# A nanobody against a DUF4878 domain-containing protein

The starting design is a nanobody that lies across the strands of a DUF4878 domain-containing protein from Gemmatimonadota, using all three CDR loops and part of its framework. Nothing here is measured experimentally: structures and binding effects alike are computed predictions.

Target sequence: MRSRNFLVSAALATALAACGGGATTARPAAGPSGTAVQATAPASAVEQFIGYARQSKYTEMGYLFGTARGPLAESQAPERVARRMQAIASVLRAESYALNAMVNTPGRPEARTIMVELRQGRQSRQVPFTVVQGPAGTWLVEMVDMQAAIRPRS

Starting binder sequence: EVQLVESGGGLVQPGGSLRLSCAASGFTLSTYRMSWVRQAPGKGLEWVATIAAYNGSADYVDSVQGRFTISRDNAKKSLYLQMNSLRAEDTAVYYCARFDRDGNGVESAYAKRGQGTLVTVSS

Numbering is sequential along each chain and follows no antibody scheme. The interface centres on the target strand from Ala98 to Val103, which meets binder Arg33 in CDR1, Trp47 in the framework, Thr50 in CDR2, and Phe99, Val106, Ala109 and Tyr110 in CDR3. Binder Arg101 forms a salt bridge with Glu47 on a target helix, while binder Asp59 and Asp62 pair with target Arg153.

Each design is made by mutating the best binder so far, called the reference, and is compared with it.

## CDR3 and the central strand

The first design combines Asp102Met and Asn104Ser in CDR3. Binder Asp102 grazes target Ala41, while binder Asn104 rests against target Pro42 and hydrogen-bonds through its backbone to target Arg112. Given these mutations, the model would expect greatly diminished binding. The binder cannot be placed reliably, so there are no new contacts to explain why.

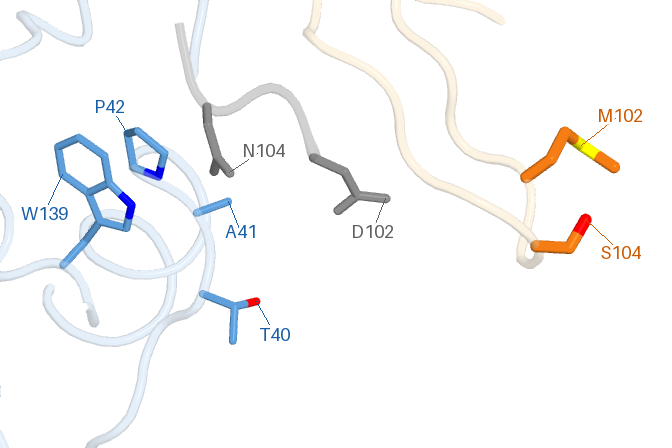
Asp102Met and Asn104Ser are overlaid on the reference pose, with old side chains gray, new ones orange, and target Thr40, Ala41, Pro42 and Trp139 blue. Throughout, dashed lines are the polar contacts of just the one model drawn; some don't hold up in repeat predictions, and the text doesn't count them.

Thr50Asp, Ser57Asp and Tyr110Phe alter hydrogen-bonding side chains. Binder Thr50 bonds to the backbone of target Asn100, Ser57 to target Arg119, and Tyr110 to the backbone of target Met102. There is reason to expect that this set makes binding much weaker. No dependable pose emerges. Each mutation removes a hydroxyl, so lost hydrogen bonds are a plausible cause, though none can be singled out.

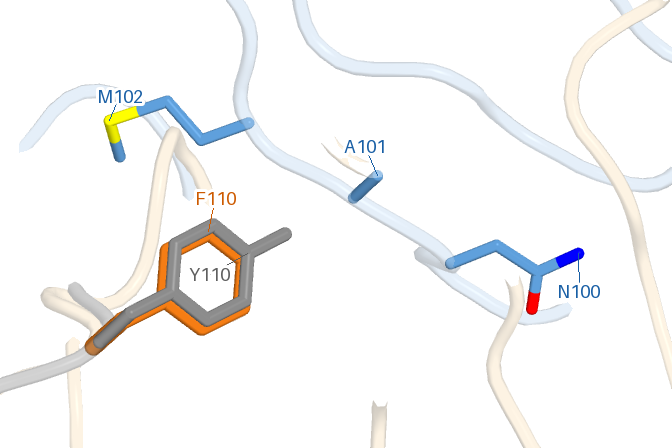
Tyr110Phe is overlaid on the reference pose beside target Asn100, Ala101 and Met102.

Next come Asp102Val, Gly105Met and Val106Asn. Binder Asp102 and Gly105 make only glancing contacts, but Val106 sits against target Val103 and Asn104. Under these mutations, predicted binding is far worse, and the binder's placement is uncertain. A polar amide may suit the target valine poorly, and methionine may crowd the space around the former glycine.

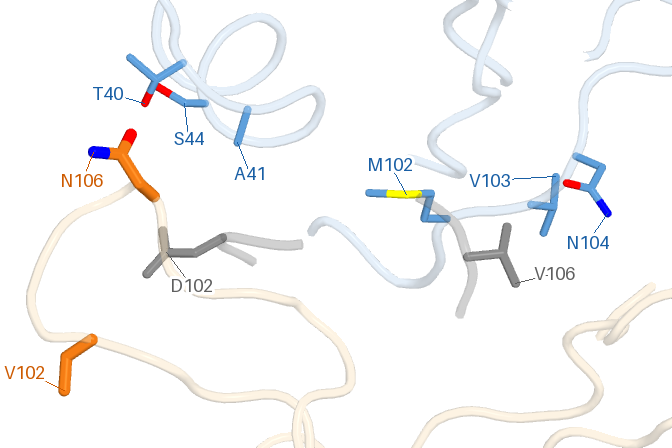
Val106Asn and Asp102Val are overlaid on the reference pose near target Ala41, Met102, Val103 and Asn104.

Phe99Tyr is paired with Asn104Ser. Binder Phe99 lies on target Ala101 and Met102, and binder Asn104 meets target Pro42 and Arg112. Given this pair, the model would expect sharply diminished binding. It finds no trustworthy pose. The added tyrosine hydroxyl may fit poorly against a nonpolar patch, but its effect is not isolated.

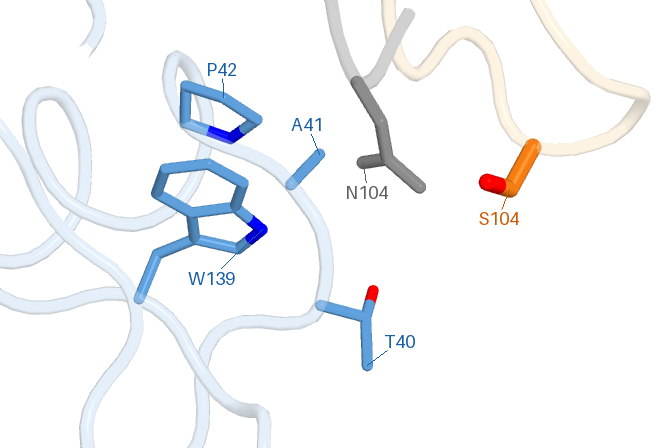
Asn104Ser is overlaid on the reference pose near target Thr40, Ala41, Pro42 and Trp139.

## The three loops along the strand

Arg33His in CDR1 comes with Ala53Pro in CDR2. Binder Arg33 stretches over target Ala98 and Leu99 and hydrogen-bonds to target Asn100, whereas Ala53 has no lasting contact. There is reason to expect that the pair makes binding stronger, and this design replaces the start as the reference. Binder His33 both bonds to and rests against target Asn100, which binder Phe99 now also touches. The backbone of binder Leu45 gains a hydrogen bond to target Asn104. The compact histidine may let the strand settle closer, although proline could contribute by shaping CDR2.

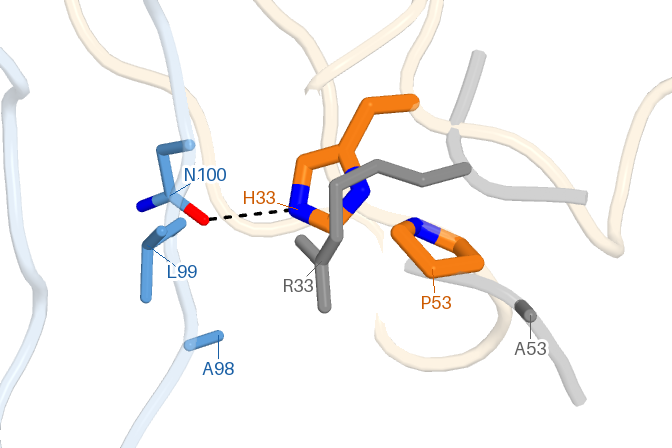
Arg33His and Ala53Pro are shown with target Ala98, Leu99 and Asn100.

Gly105Ser and Val106Ile enlarge neighbouring CDR3 residues. Binder Gly105 brushes target Met102 and Arg112, and Val106 now covers target Met102, Val103 and Asn104. Under these mutations, predicted binding is better, and both are carried forward. The new side chains keep the same partners. Elsewhere, binder Trp47 gains a backbone hydrogen bond to target Asn104 and Tyr110 settles against target Met102, while Thr50 loses its bond to the target backbone. Isoleucine plausibly fills this largely nonpolar site more fully, though serine may share the credit.

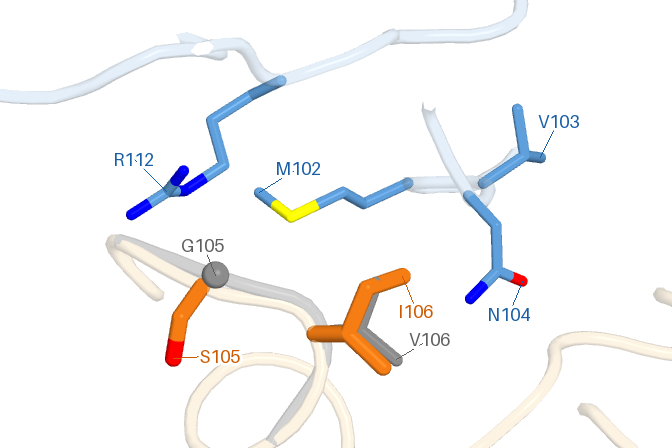
Val106Ile and Gly105Ser are shown with target Met102, Val103, Asn104 and Arg112, with the old binder overlaid on the new pose.

The following design carries Arg101Lys, Asn104Thr and Ile106Thr. The old residues supply, respectively, the salt bridge to target Glu47, the backbone bond to target Arg112, and packing along the strand. Given these changes, the model would expect diminished binding. The salt bridge and backbone bond survive, and binder Thr106 hydrogen-bonds to target Asn104. However, binder Trp47 and Ser57 lose hydrogen bonds, and Tyr110 loses its packing against target Met102. The new polar contact may not repay the loss of isoleucine's nonpolar bulk.

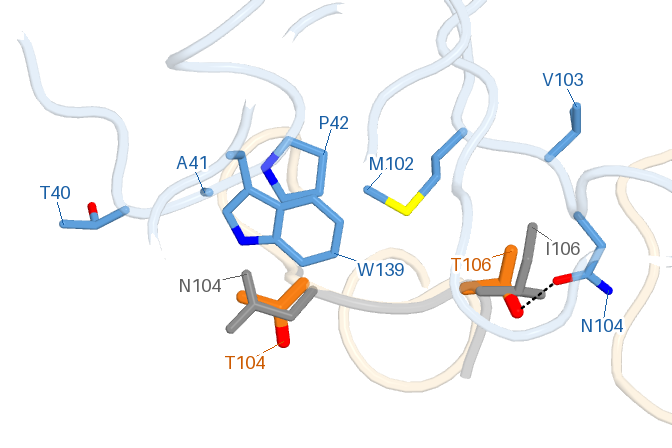
Asn104Thr and Ile106Thr are shown with target Ala41, Pro42, Met102, Val103 and Asn104.

His33Gln, Phe99Asn and Gly103Ile come together. Binder His33 engages target Asn100, Phe99 spans target Asn100 to Met102, and Gly103 lightly meets target Pro42 and Met102. There is reason to expect that the set makes binding much weaker. The complex cannot be modelled with confidence. Removing both rings from the strand is a likely cost, and isoleucine may also strain the loop.

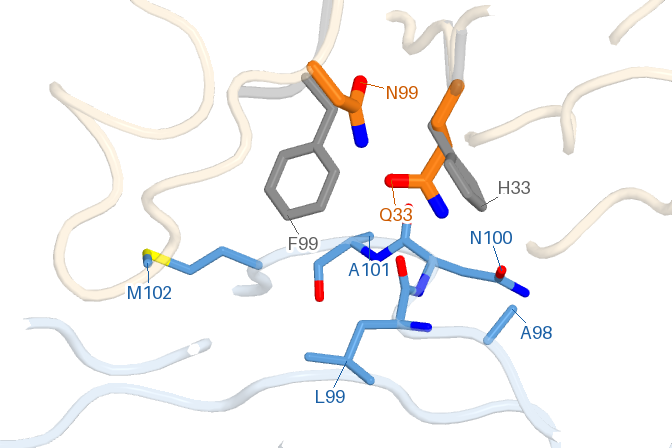
His33Gln and Phe99Asn are overlaid on the reference pose along target Ala98 to Met102.

Asn104Ser now accompanies Ala111Asp. Binder Asn104 makes its backbone bond to target Arg112, and Ala111 has no persistent partner on the target. Under this pair, predicted binding is worse. Binder Ser104 keeps the bond and Thr50 regains its own, but Tyr110 no longer nestles against target Met102. A new charge next to binder Tyr110 may disturb that end of CDR3.

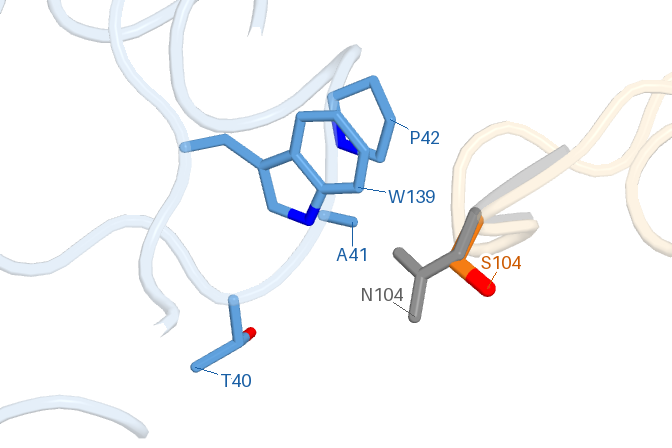
Asn104Ser is shown beside target Thr40, Ala41, Pro42 and Trp139.

## The charged flanks

Ser57Asp is combined with Ser105Thr. In the reference, binder Ser57 hydrogen-bonds to target Glu117, and Ser105 skims target Met102 and Arg112. Given these mutations, the model would expect greatly diminished binding. Binder Asp57 forms a salt bridge with target Arg119 but sits close to the negative target Glu117. Repulsion may outweigh the new pairing. Binder Thr105 keeps the same light contacts, though a cost there cannot be excluded.

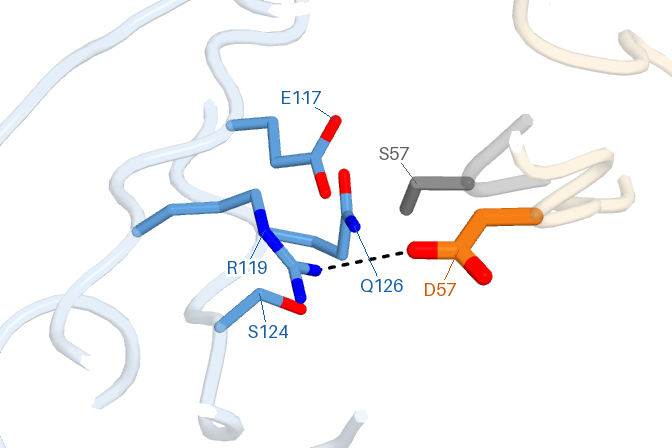
Ser57Asp is shown with target Glu117, Arg119, Ser124 and Gln126.

Ser57Glu and Arg101Gly replace the binder's partners for target Glu117 and Glu47, respectively. There is reason to expect that they make binding far weaker. Binder Glu57 puts a like charge near target Glu117, while Gly101 gives up the salt bridge and only grazes target Ala43. Both changes probably worsen the match to the target's acidic groups.

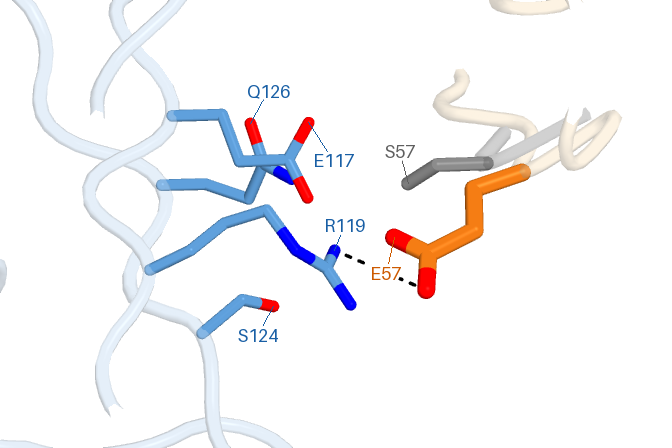
Ser57Glu is shown among target Glu117, Arg119, Ser124 and Gln126.

Another design brings Pro53Ala, Tyr54Asn and Asn104Ser. Neither CDR2 residue holds a steady contact, and binder Asn104 bonds through its backbone to target Arg112. Under these mutations, predicted binding is better, and all three enter the reference. Binder Ser104 preserves the backbone bond. Positions 53 and 54 still lack steady partners, but binder Asn55 now lies against target Arg119 and hydrogen-bonds to it, and His33 gains a bond to the backbone of target Leu99. The benefit may therefore be indirect, through a repositioned CDR2.

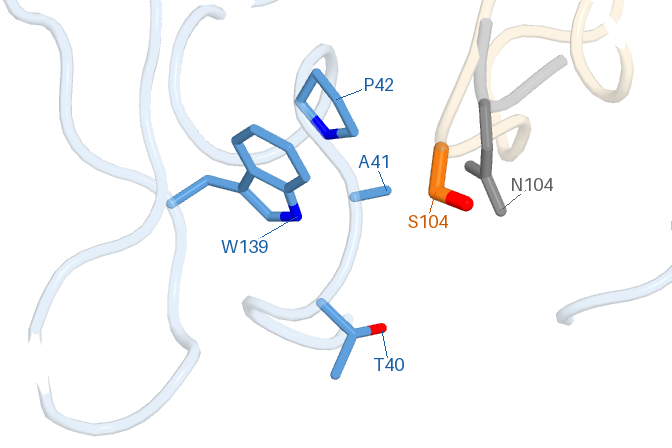
Asn104Ser is shown with target Thr40, Ala41, Pro42 and Trp139.

Arg101Glu comes with Ser105Thr. Binder Arg101 pairs with target Glu47, while Ser105 brushes target Met102 and Arg112. Given this pair, the model would expect severely diminished binding. Binder Glu101 finds a salt bridge with target Arg4 but lies near target Glu47, and binder Asn55 loses hold of target Arg119. Charge repulsion is again a likely cause, although Ser105Thr is again present.

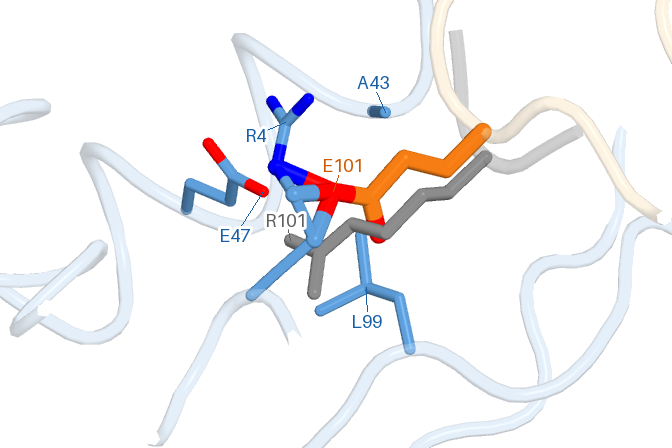
Arg101Glu is shown with target Arg4, Ala43, Glu47 and Leu99.

## The middle of the interface

Phe99Leu and Ile106Val shorten binder side chains that together cover target Asn100 to Asn104. There is reason to expect that they make binding much weaker. Binder Val106 keeps its partners, but binder Leu99 makes only faint contact with target Leu99 and Asn100. Binder His33, Leu45 and Trp47 lose hydrogen bonds, though Thr50 and Asp59 gain others. Since earlier references accommodate valine, the lost aromatic ring is the likelier cause.

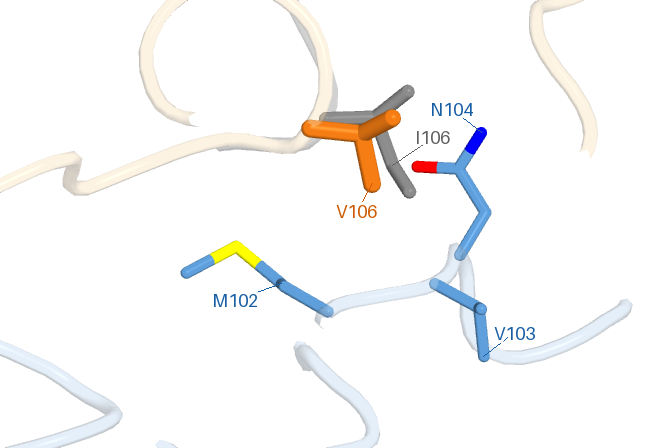
Ile106Val is shown against target Met102, Val103 and Asn104.

Thr50Trp is paired with Asp100Ile. Binder Thr50 rests on target Asn100 and Ala101, while binder Asp100 has no stable target contact. Under these mutations, predicted binding is far worse. Binder Trp50 keeps those partners and reaches target Gln126, but His33 loses its bond to target Leu99, and Asn55 disengages from target Arg119. The large indole may wedge the surfaces apart, or binder Ile100, still without a target partner, may reshape CDR3.

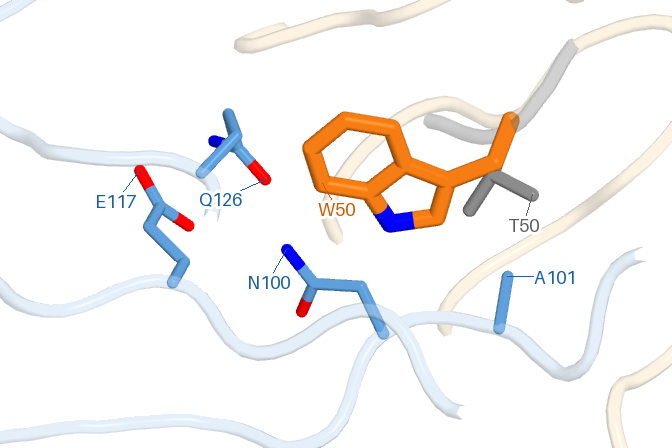
Thr50Trp is shown with target Asn100, Ala101, Glu117 and Gln126.

## The whole interface

The best design differs from the start by Arg33His, Tyr54Asn, Asn104Ser, Gly105Ser and Val106Ile. It is predicted to bind far better, and its interface is modelled with confidence.

Final binder sequence: EVQLVESGGGLVQPGGSLRLSCAASGFTLSTYHMSWVRQAPGKGLEWVATIAANNGSADYVDSVQGRFTISRDNAKKSLYLQMNSLRAEDTAVYYCARFDRDGSSIESAYAKRGQGTLVTVSS

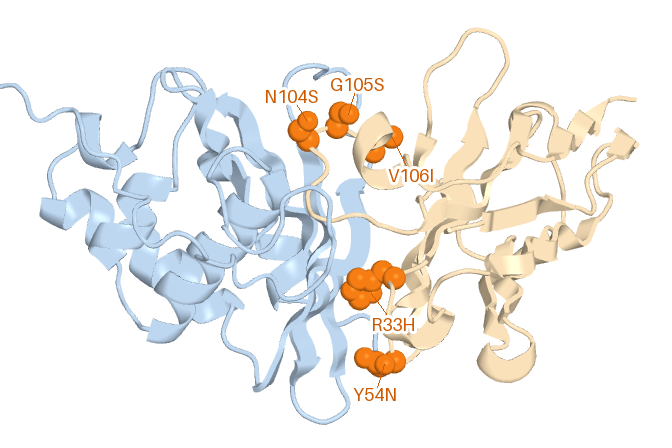
The final complex shows the target in pale blue and the binder in pale orange, with side chains that differ from the start as orange spheres.

The predictions favor a binder that fits closely along the target's central strand. On the binder, that means histidine at 33, phenylalanine at 99 and a branched nonpolar residue such as isoleucine at 106, supported by Trp47 and Tyr110. At the flanks they favor a positive side chain at 101 facing target Glu47, a small neutral hydrogen-bond donor at 57 facing target Glu117, Asn55 beside target Arg119, and Asp59 paired with target Arg153. Serine is accommodated at binder positions 104 and 105.

They disfavor designs with acids at binder positions 57, 101 or 111, bulk or charge at 50, polar residues at 106, side chains larger than serine at 105, or any tested replacement of Phe99. Because every design changes several residues, these preferences remain inferences. A new contact is best judged together with the contacts lost around it.